Designing a minibinder against a deazaflavin-dependent oxidoreductase

This site asks a binder to cover greasy and charged surfaces at once. The target, a nitroreductase-family deazaflavin-dependent oxidoreductase from Microbacteriaceae, presents a helix rich in alanine and leucine, exposed tyrosines, an open stretch of backbone and scattered arginines. Nonpolar side chains benefit from burial, while polar groups need partners to replace the water they give up.

Target sequence: MAEFHLTPLRRVADRAMAALARAGLAPGGAAELTVRGRTSGEPRSTPVTPLELGGRLHLLAPYGQVGWVRNLRVAGEATIRRGRTYRIRATELPAAEAAPVLREYVRRIPLVRPYIAAGPGDDLAAFEAVAADHPVFVIERIG

Starting binder, 63 residues in three helices: SEEEAMRRYLRDFVEGQFDLSDPEDRRLFRLFAPVNTAVMREVFKDDPELAAQFDRVLRELAQ

The two are predicted to dock like this:
Amino acid sequence: MAEFHLTPLRRVADRAMAALARAGLAPGGAAELTVRGRTSGEPRSTPVTPLELGGRLHLLAPYGQVGWVRNLRVAGEATIRRGRTYRIRATELPAAEAAPVLREYVRRIPLVRPYIAAGPGDDLAAFEAVAADHPVFVIERIG
Amino acid sequence: SEEEAMRRYLRDFVEGQFDLSDPEDRRLFRLFAPVNTAVMREVFKDDPELAAQFDRVLRELAQ
């Protein structure tokens, strides 16, 4: 009844998410990460695309060591909302462990490719070489 | 209006990813701005109004 009058912001978000899903950036797995700001202490939210590999869930920062990454490094914990909301602990992976995850992101999510200087056909050494520019976290549910 | 809602949505997205009070984040935002524009133009190829609004917000935030 009132949904069409109360949610113009919701419609914009739905259009953006639908377009991203068609392009493979959020293949039905888009989530909202909320992390406490490292300076302000206030919650800050951002969309992320978790990726499952080897039975573990991961996050990638294509832009590099930006605000949410630095916040997550300091907090070590966050919440993720993907339908349900749950708490996570995040551990940043060293380059050798990040490389196979980063390659899988590039292979499975084409919209990540323009941000990363290694391509879907490259070997793990190429991804290890660029891993410092694209932080990868492994996450586990804790609540 | 829908344009104002779209601007707010895109601003919230950028400010969620980046800490624009940090000079390094501003540098990275500017560095990736052309890539973001190209990716969004492809993603929103059937919605050029949304693509144009994203580009406008990008320029404002890069100031």

All structures and binding outcomes here come from computational prediction, with no laboratory measurement. Each candidate is made from, and compared with, the best design so far, called the parent sequence. Edits always refer to the binder.

Candidate 1. F32L is predicted to bind better. In the binder's second helix, F32 lies against target Y63 and Y115; leucine keeps only Y115, while binder F13 picks up Y63. A smaller hydrophobic side chain may let its neighbors settle around these rings. This becomes the parent sequence.

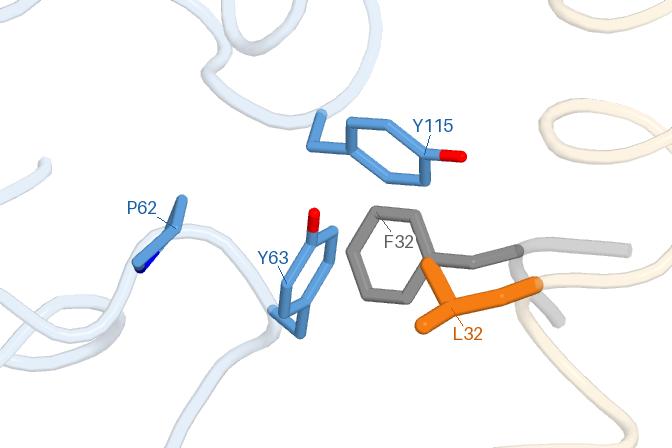
F32L beside target P62, Y63 and Y115, with the old side chain gray, the new one orange and target residues blue. Only one of the repeated predictions is pictured each time, with dashes for its possible hydrogen bonds; the text goes by what most predictions agree on, which may be fewer bonds.

Candidate 2. S1D/E2G/F18E ranks far worse, and the model cannot place it reliably. In the parent sequence, S1 has no lasting contact and E2 only grazes target R10, but the loop residue F18 rests on target Y63 and V66. Putting charge on that nonpolar patch is the likeliest cause, though the edits are not separated.

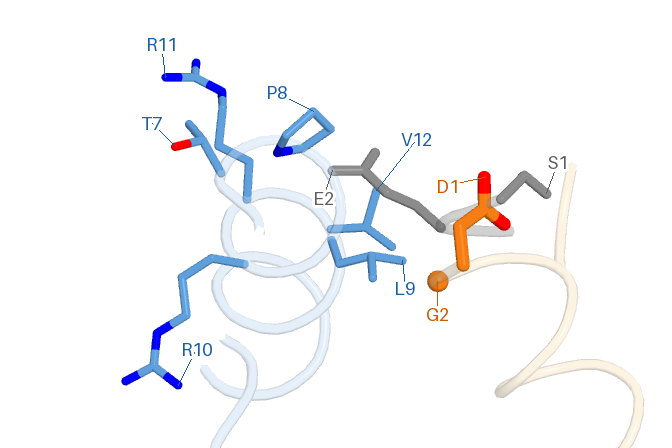
S1D and E2G near target residues T7 to V12, with the variant laid onto the parent's pose.

Candidate 3. With V14I/G16S/N36D, the binder ranks far worse. Position 14 stays off the target, S16 makes a backbone hydrogen bond to target T46, and D36 retains the asparagine's hydrogen bond to target Y115. These contacts do not explain the drop; partly burying the aspartate's charge is one possibility.

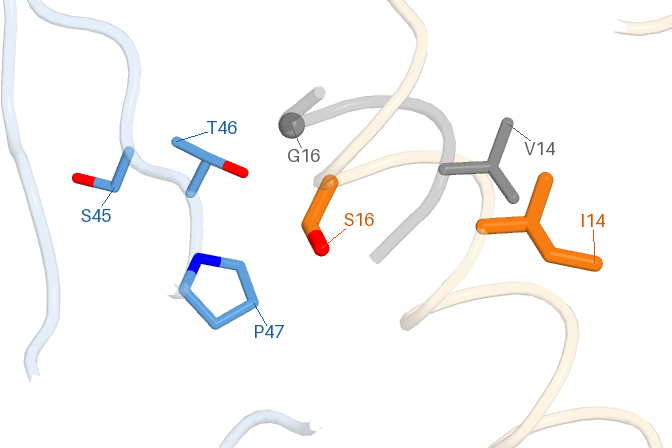
G16S and V14I near target S45, T46 and P47.

Candidate 4. F18G alone is predicted to bind far worse. Glycine removes the ring that covers target Y63 and V66, and no dependable binding arrangement remains. The phenylalanine probably anchors the binder's loop, which glycine would also make more flexible.

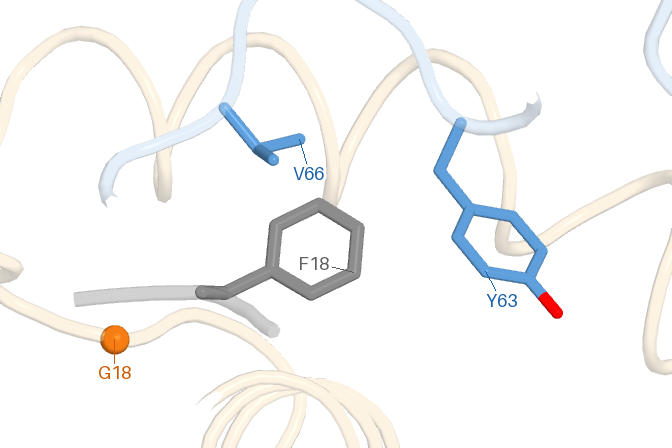
F18G beside target Y63 and V66, with the variant laid onto the parent's pose.

Candidate 5. Q17H/L28I/V35T ranks better and becomes the parent sequence. At the end of the first helix, H17 keeps glutamine's hydrogen bonds to target W68 and the P47 backbone, gives up the one to T46, and lays its ring against T46, P47, Y63 and W68. In the second helix, I28 sits on target V66, which leucine only brushed, and T35 keeps valine's contacts with target P114 and Y115. Closer packing may explain the gain, but no single edit can be credited.

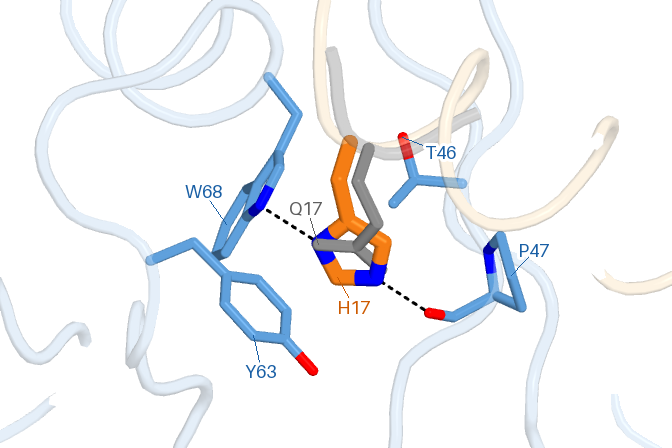
Q17H among target T46, P47, Y63 and W68.

Candidate 6. Y9F/T37K leaves the ranking about the same. Y9, in the first helix, hydrogen-bonds to the backbone of target L25 and touches P27; phenylalanine, lacking the hydroxyl, lies instead along target L9, V12, A13 and A16. The new packing may offset the lost bond. Position 37 stays clear of the target, and neither edit is kept.

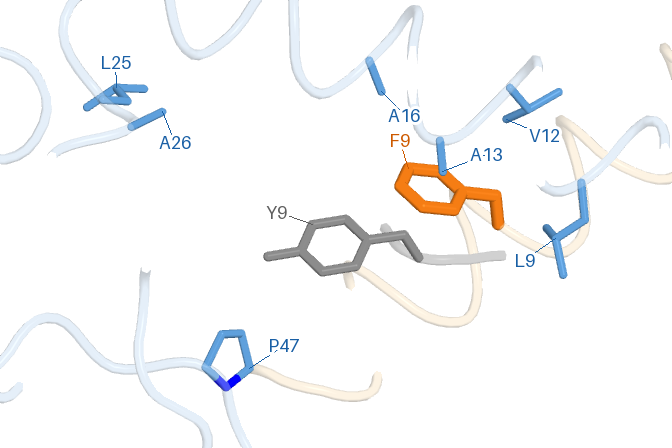
Y9F with target L9, V12, A13, A16, L25, A26 and P47.

Candidate 7. E49I ranks level with the parent sequence and is set aside. Neither side chain at this third-helix position holds a contact with the target, so the added hydrophobic surface has nothing there to cover.

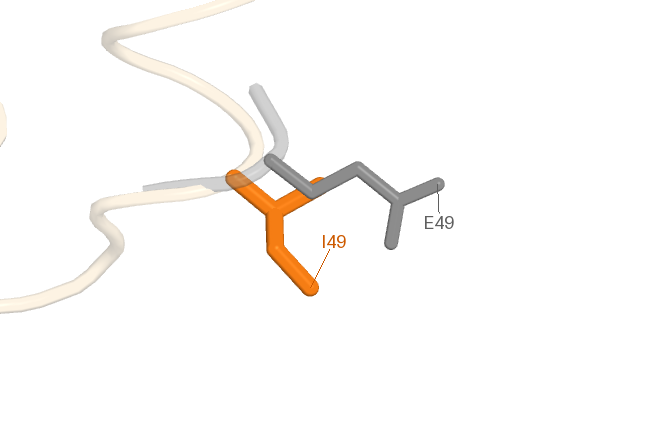
E49I, with no target residue close enough to draw.

Candidate 8. For E24Q, predicted binding is essentially unchanged. Early in the second helix, glutamate only skims target R70, while glutamine rests against it. The negative charge seems dispensable here, but the edit is not retained.

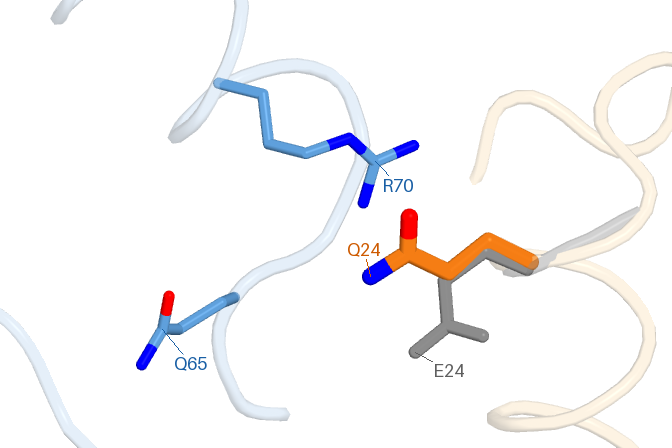
E24Q near target Q65 and R70.

Candidate 9. Y9F/E24Q/R59E ranks far worse. F9 again moves onto the target's helix, Q24 lightly touches target Q65 and R70, and position 59, in the third helix, remains outside the interface. Y9F and E24Q were each tolerated earlier, so suspicion falls on the charge reversal or the combination. The contacts offer no clear cause.

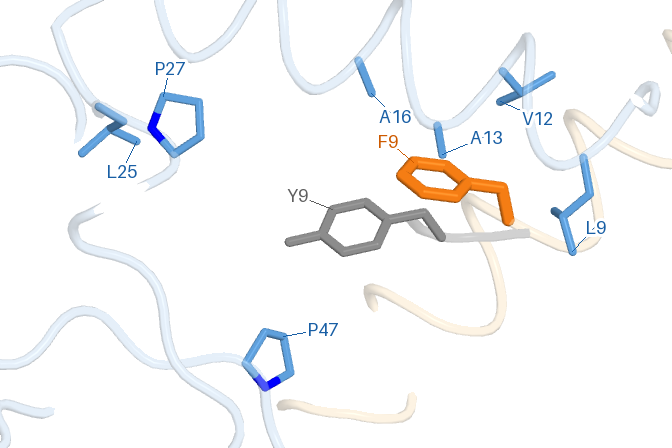
Y9F with target L9, V12, A13, A16, L25, P27 and P47.

Candidate 10. Y9F/F18M is predicted to bind far worse, and its position on the target is uncertain. Since Y9F was tolerated in candidate 6, the loss of F18 is the stronger suspect. Methionine is hydrophobic, but its flexible chain may be a poor substitute for a flat ring against target Y63 and V66.

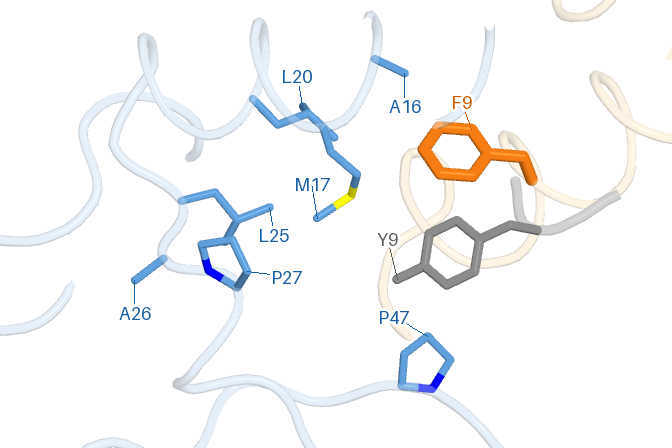
Y9F with target A16, M17, L20, L25, A26, P27 and P47.

Candidate 11. F44M ranks worse. At the end of the second helix, F44 spans target A16, A19 and L20, whereas methionine reaches only A19. Binder H17 also loses its hydrogen bond to target W68. The small alanines leave a shallow surface that phenylalanine appears to fit better.

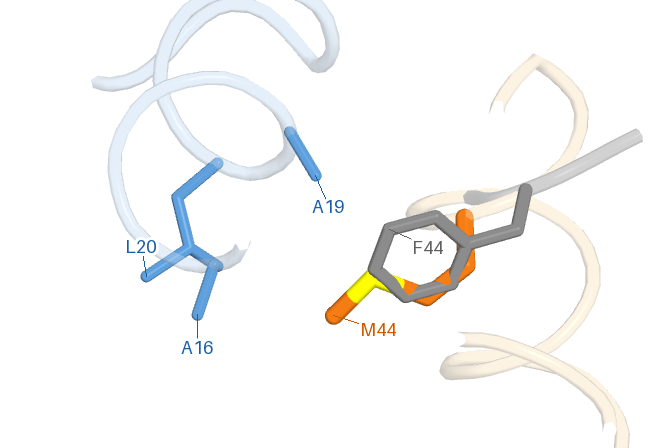
F44M against target A16, A19 and L20.

Candidate 12. E2Q makes no appreciable difference to the ranking and is not adopted. Both side chains touch target A13 from the start of the first helix, a contact that should not need a charge.

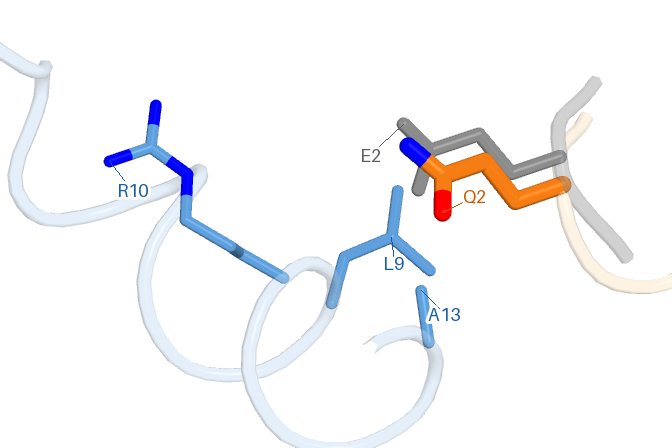
E2Q near target L9, R10 and A13.

Candidate 13. D22P/L32E ranks far worse, with no trustworthy placement on the target. Proline removes the loop aspartate's salt bridges to target R38 and R70 and restricts the backbone. Glutamate puts a charge where leucine lay against target Y115. Either change could be responsible.

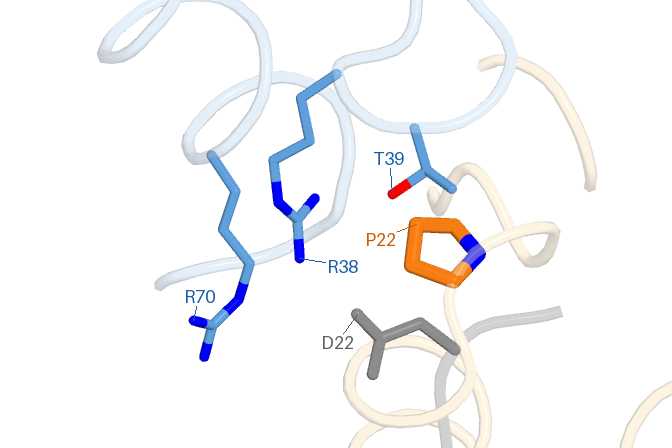
D22P near target R38, T39 and R70.

Candidate 14. Predicted binding is far worse for E3D/H17D. Position 3 loses only a glancing contact with target V12. D17 hydrogen-bonds to target T46 and still touches Y63, but gives up histidine's packing and hydrogen bonds with P47 and W68. A short, charged side chain probably suits this partly aromatic pocket poorly, although the edit is not tested alone.

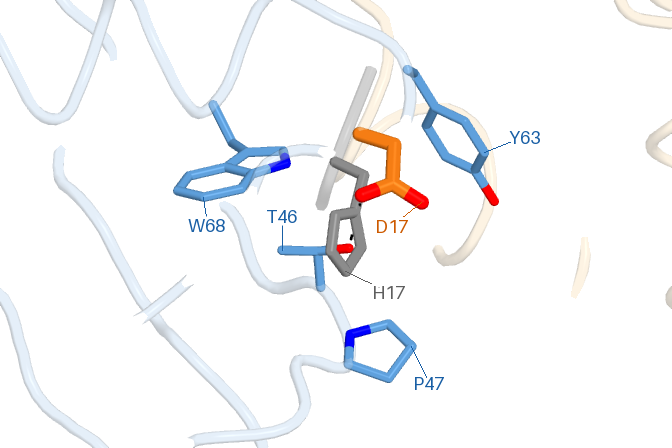
H17D among target T46, P47, Y63 and W68.

Candidate 15. L10A/N36S is predicted to bind better. Position 10 has no steady contact before or after, and serine preserves the hydrogen bond to target Y115. The first helix rearranges its contacts: binder E2 pairs with target R15, A5 meets target P8, and Y9 meets target V12. Smaller side chains may ease the fit, though their contributions cannot be separated. Both edits enter the parent sequence.

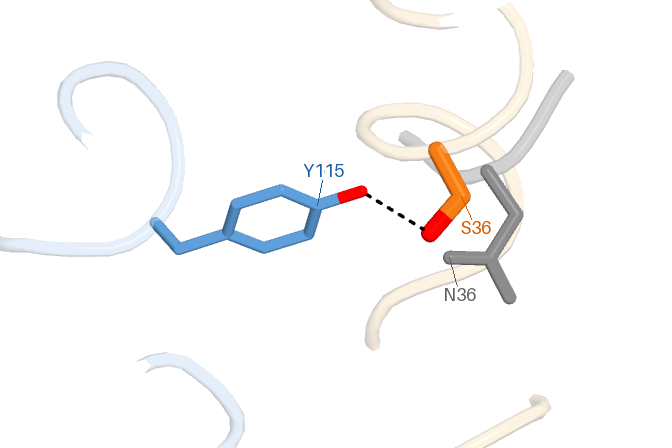
N36S beside target Y115.

Candidate 16. E4V/D25V/S36K ranks far worse, and the model finds no convincing complex. E4 had no stable contact, but D25, in the second helix, touched target V66 and hydrogen-bonded to the G67 backbone, a bond valine's side chain cannot make. Lysine brings length and charge to serine's place beside target Y115. Either of the last two edits could account for the drop.

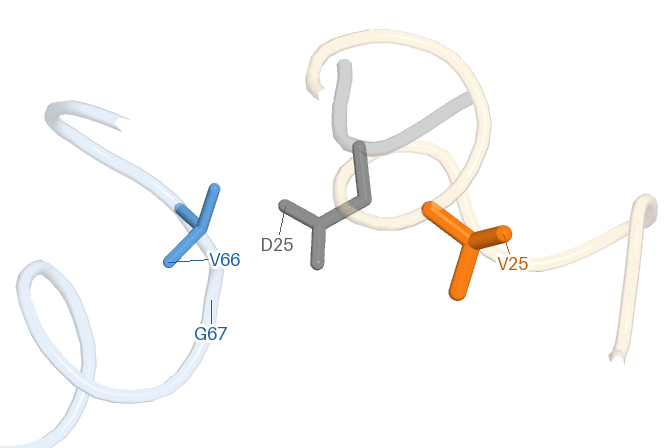
D25V near target V66 and G67, with the variant laid onto the parent's pose.

Candidate 17. The pair R8I/F44W ranks worse. Isoleucine loses the first-helix arginine's contact with target F4. Tryptophan still covers target A16 and A19, but neighboring binder V43 loses target A23. The larger ring may disturb the local fit, though R8I could matter as much.

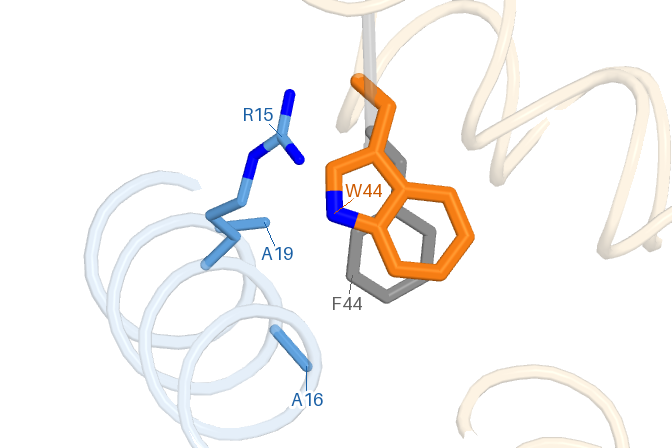
F44W near target R15, A16 and A19.

Candidate 18. Y9D/F13D is predicted to bind far worse, and the binder shifts on the target. Y9 had covered target L9, V12, A13 and A16, while F13 lay on target L20. D9 holds no contact, and D13 only brushes target S45. Replacing both rings with charges likely costs the first helix its hydrophobic face.

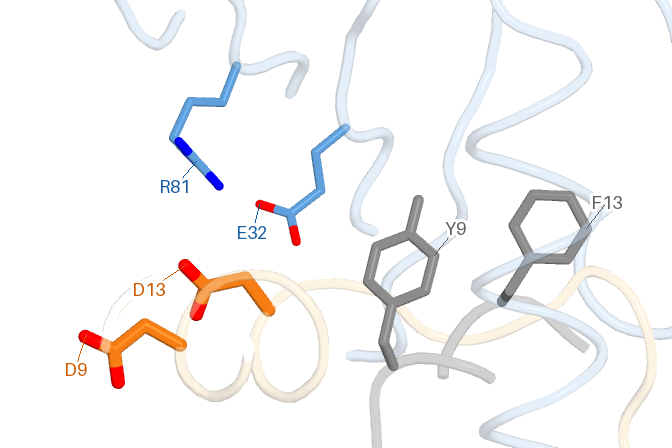
Y9D and F13D with target E32 and R81, with the old binder laid onto the new pose.

The best design overall is candidate 15, which carries L10A/Q17H/L28I/F32L/V35T/N36S. It ranks far better than the starting binder, and its interface is predicted with confidence.

Final sequence: SEEEAMRRYARDFVEGHFDLSDPEDRRIFRLLAPTSTAVMREVFKDDPELAAQFDRVLRELAQ

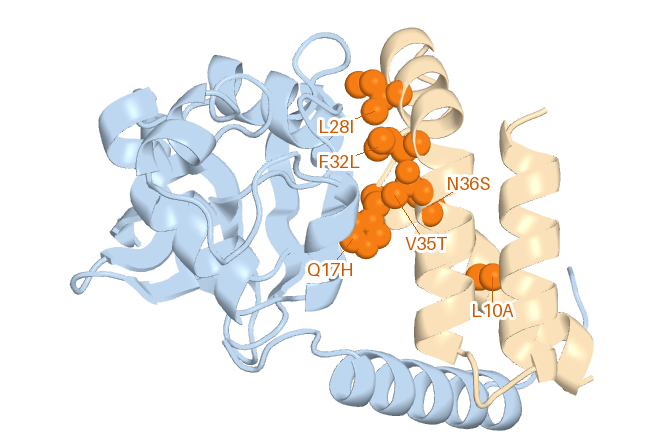
The final complex, with the target pale blue, the binder pale orange and side chains that differ from the start as orange spheres.

The predictions favor a binder that covers the target's nonpolar patches with closely fitting side chains. The clearest preference is for phenylalanine at binder position 18, against target Y63 and V66, with H17 and I28 packed nearby. Along the target's helix, they favor aromatic rings at binder positions 9 and 13, and phenylalanine at 44, next to V43. Around target Y115, they favor compact residues: L32, T35, V39 and a small, neutral hydrogen-bonding side chain at 36.

Polar contacts complete the modelled interface, with binder D22 pairing with target R38, D25 with the target's G67 backbone, and E2 and D47 with target R15. Removing the charge at binder position 2 or 24 changes little, as does adding hydrophobicity at 49. The predictions argue against shrinking F18, replacing F44 with methionine, or disturbing D22 and D25, and against placing charges at 9, 13, 17, 18, 32 or 36, although the evidence on those aspartates and charges comes from combined edits.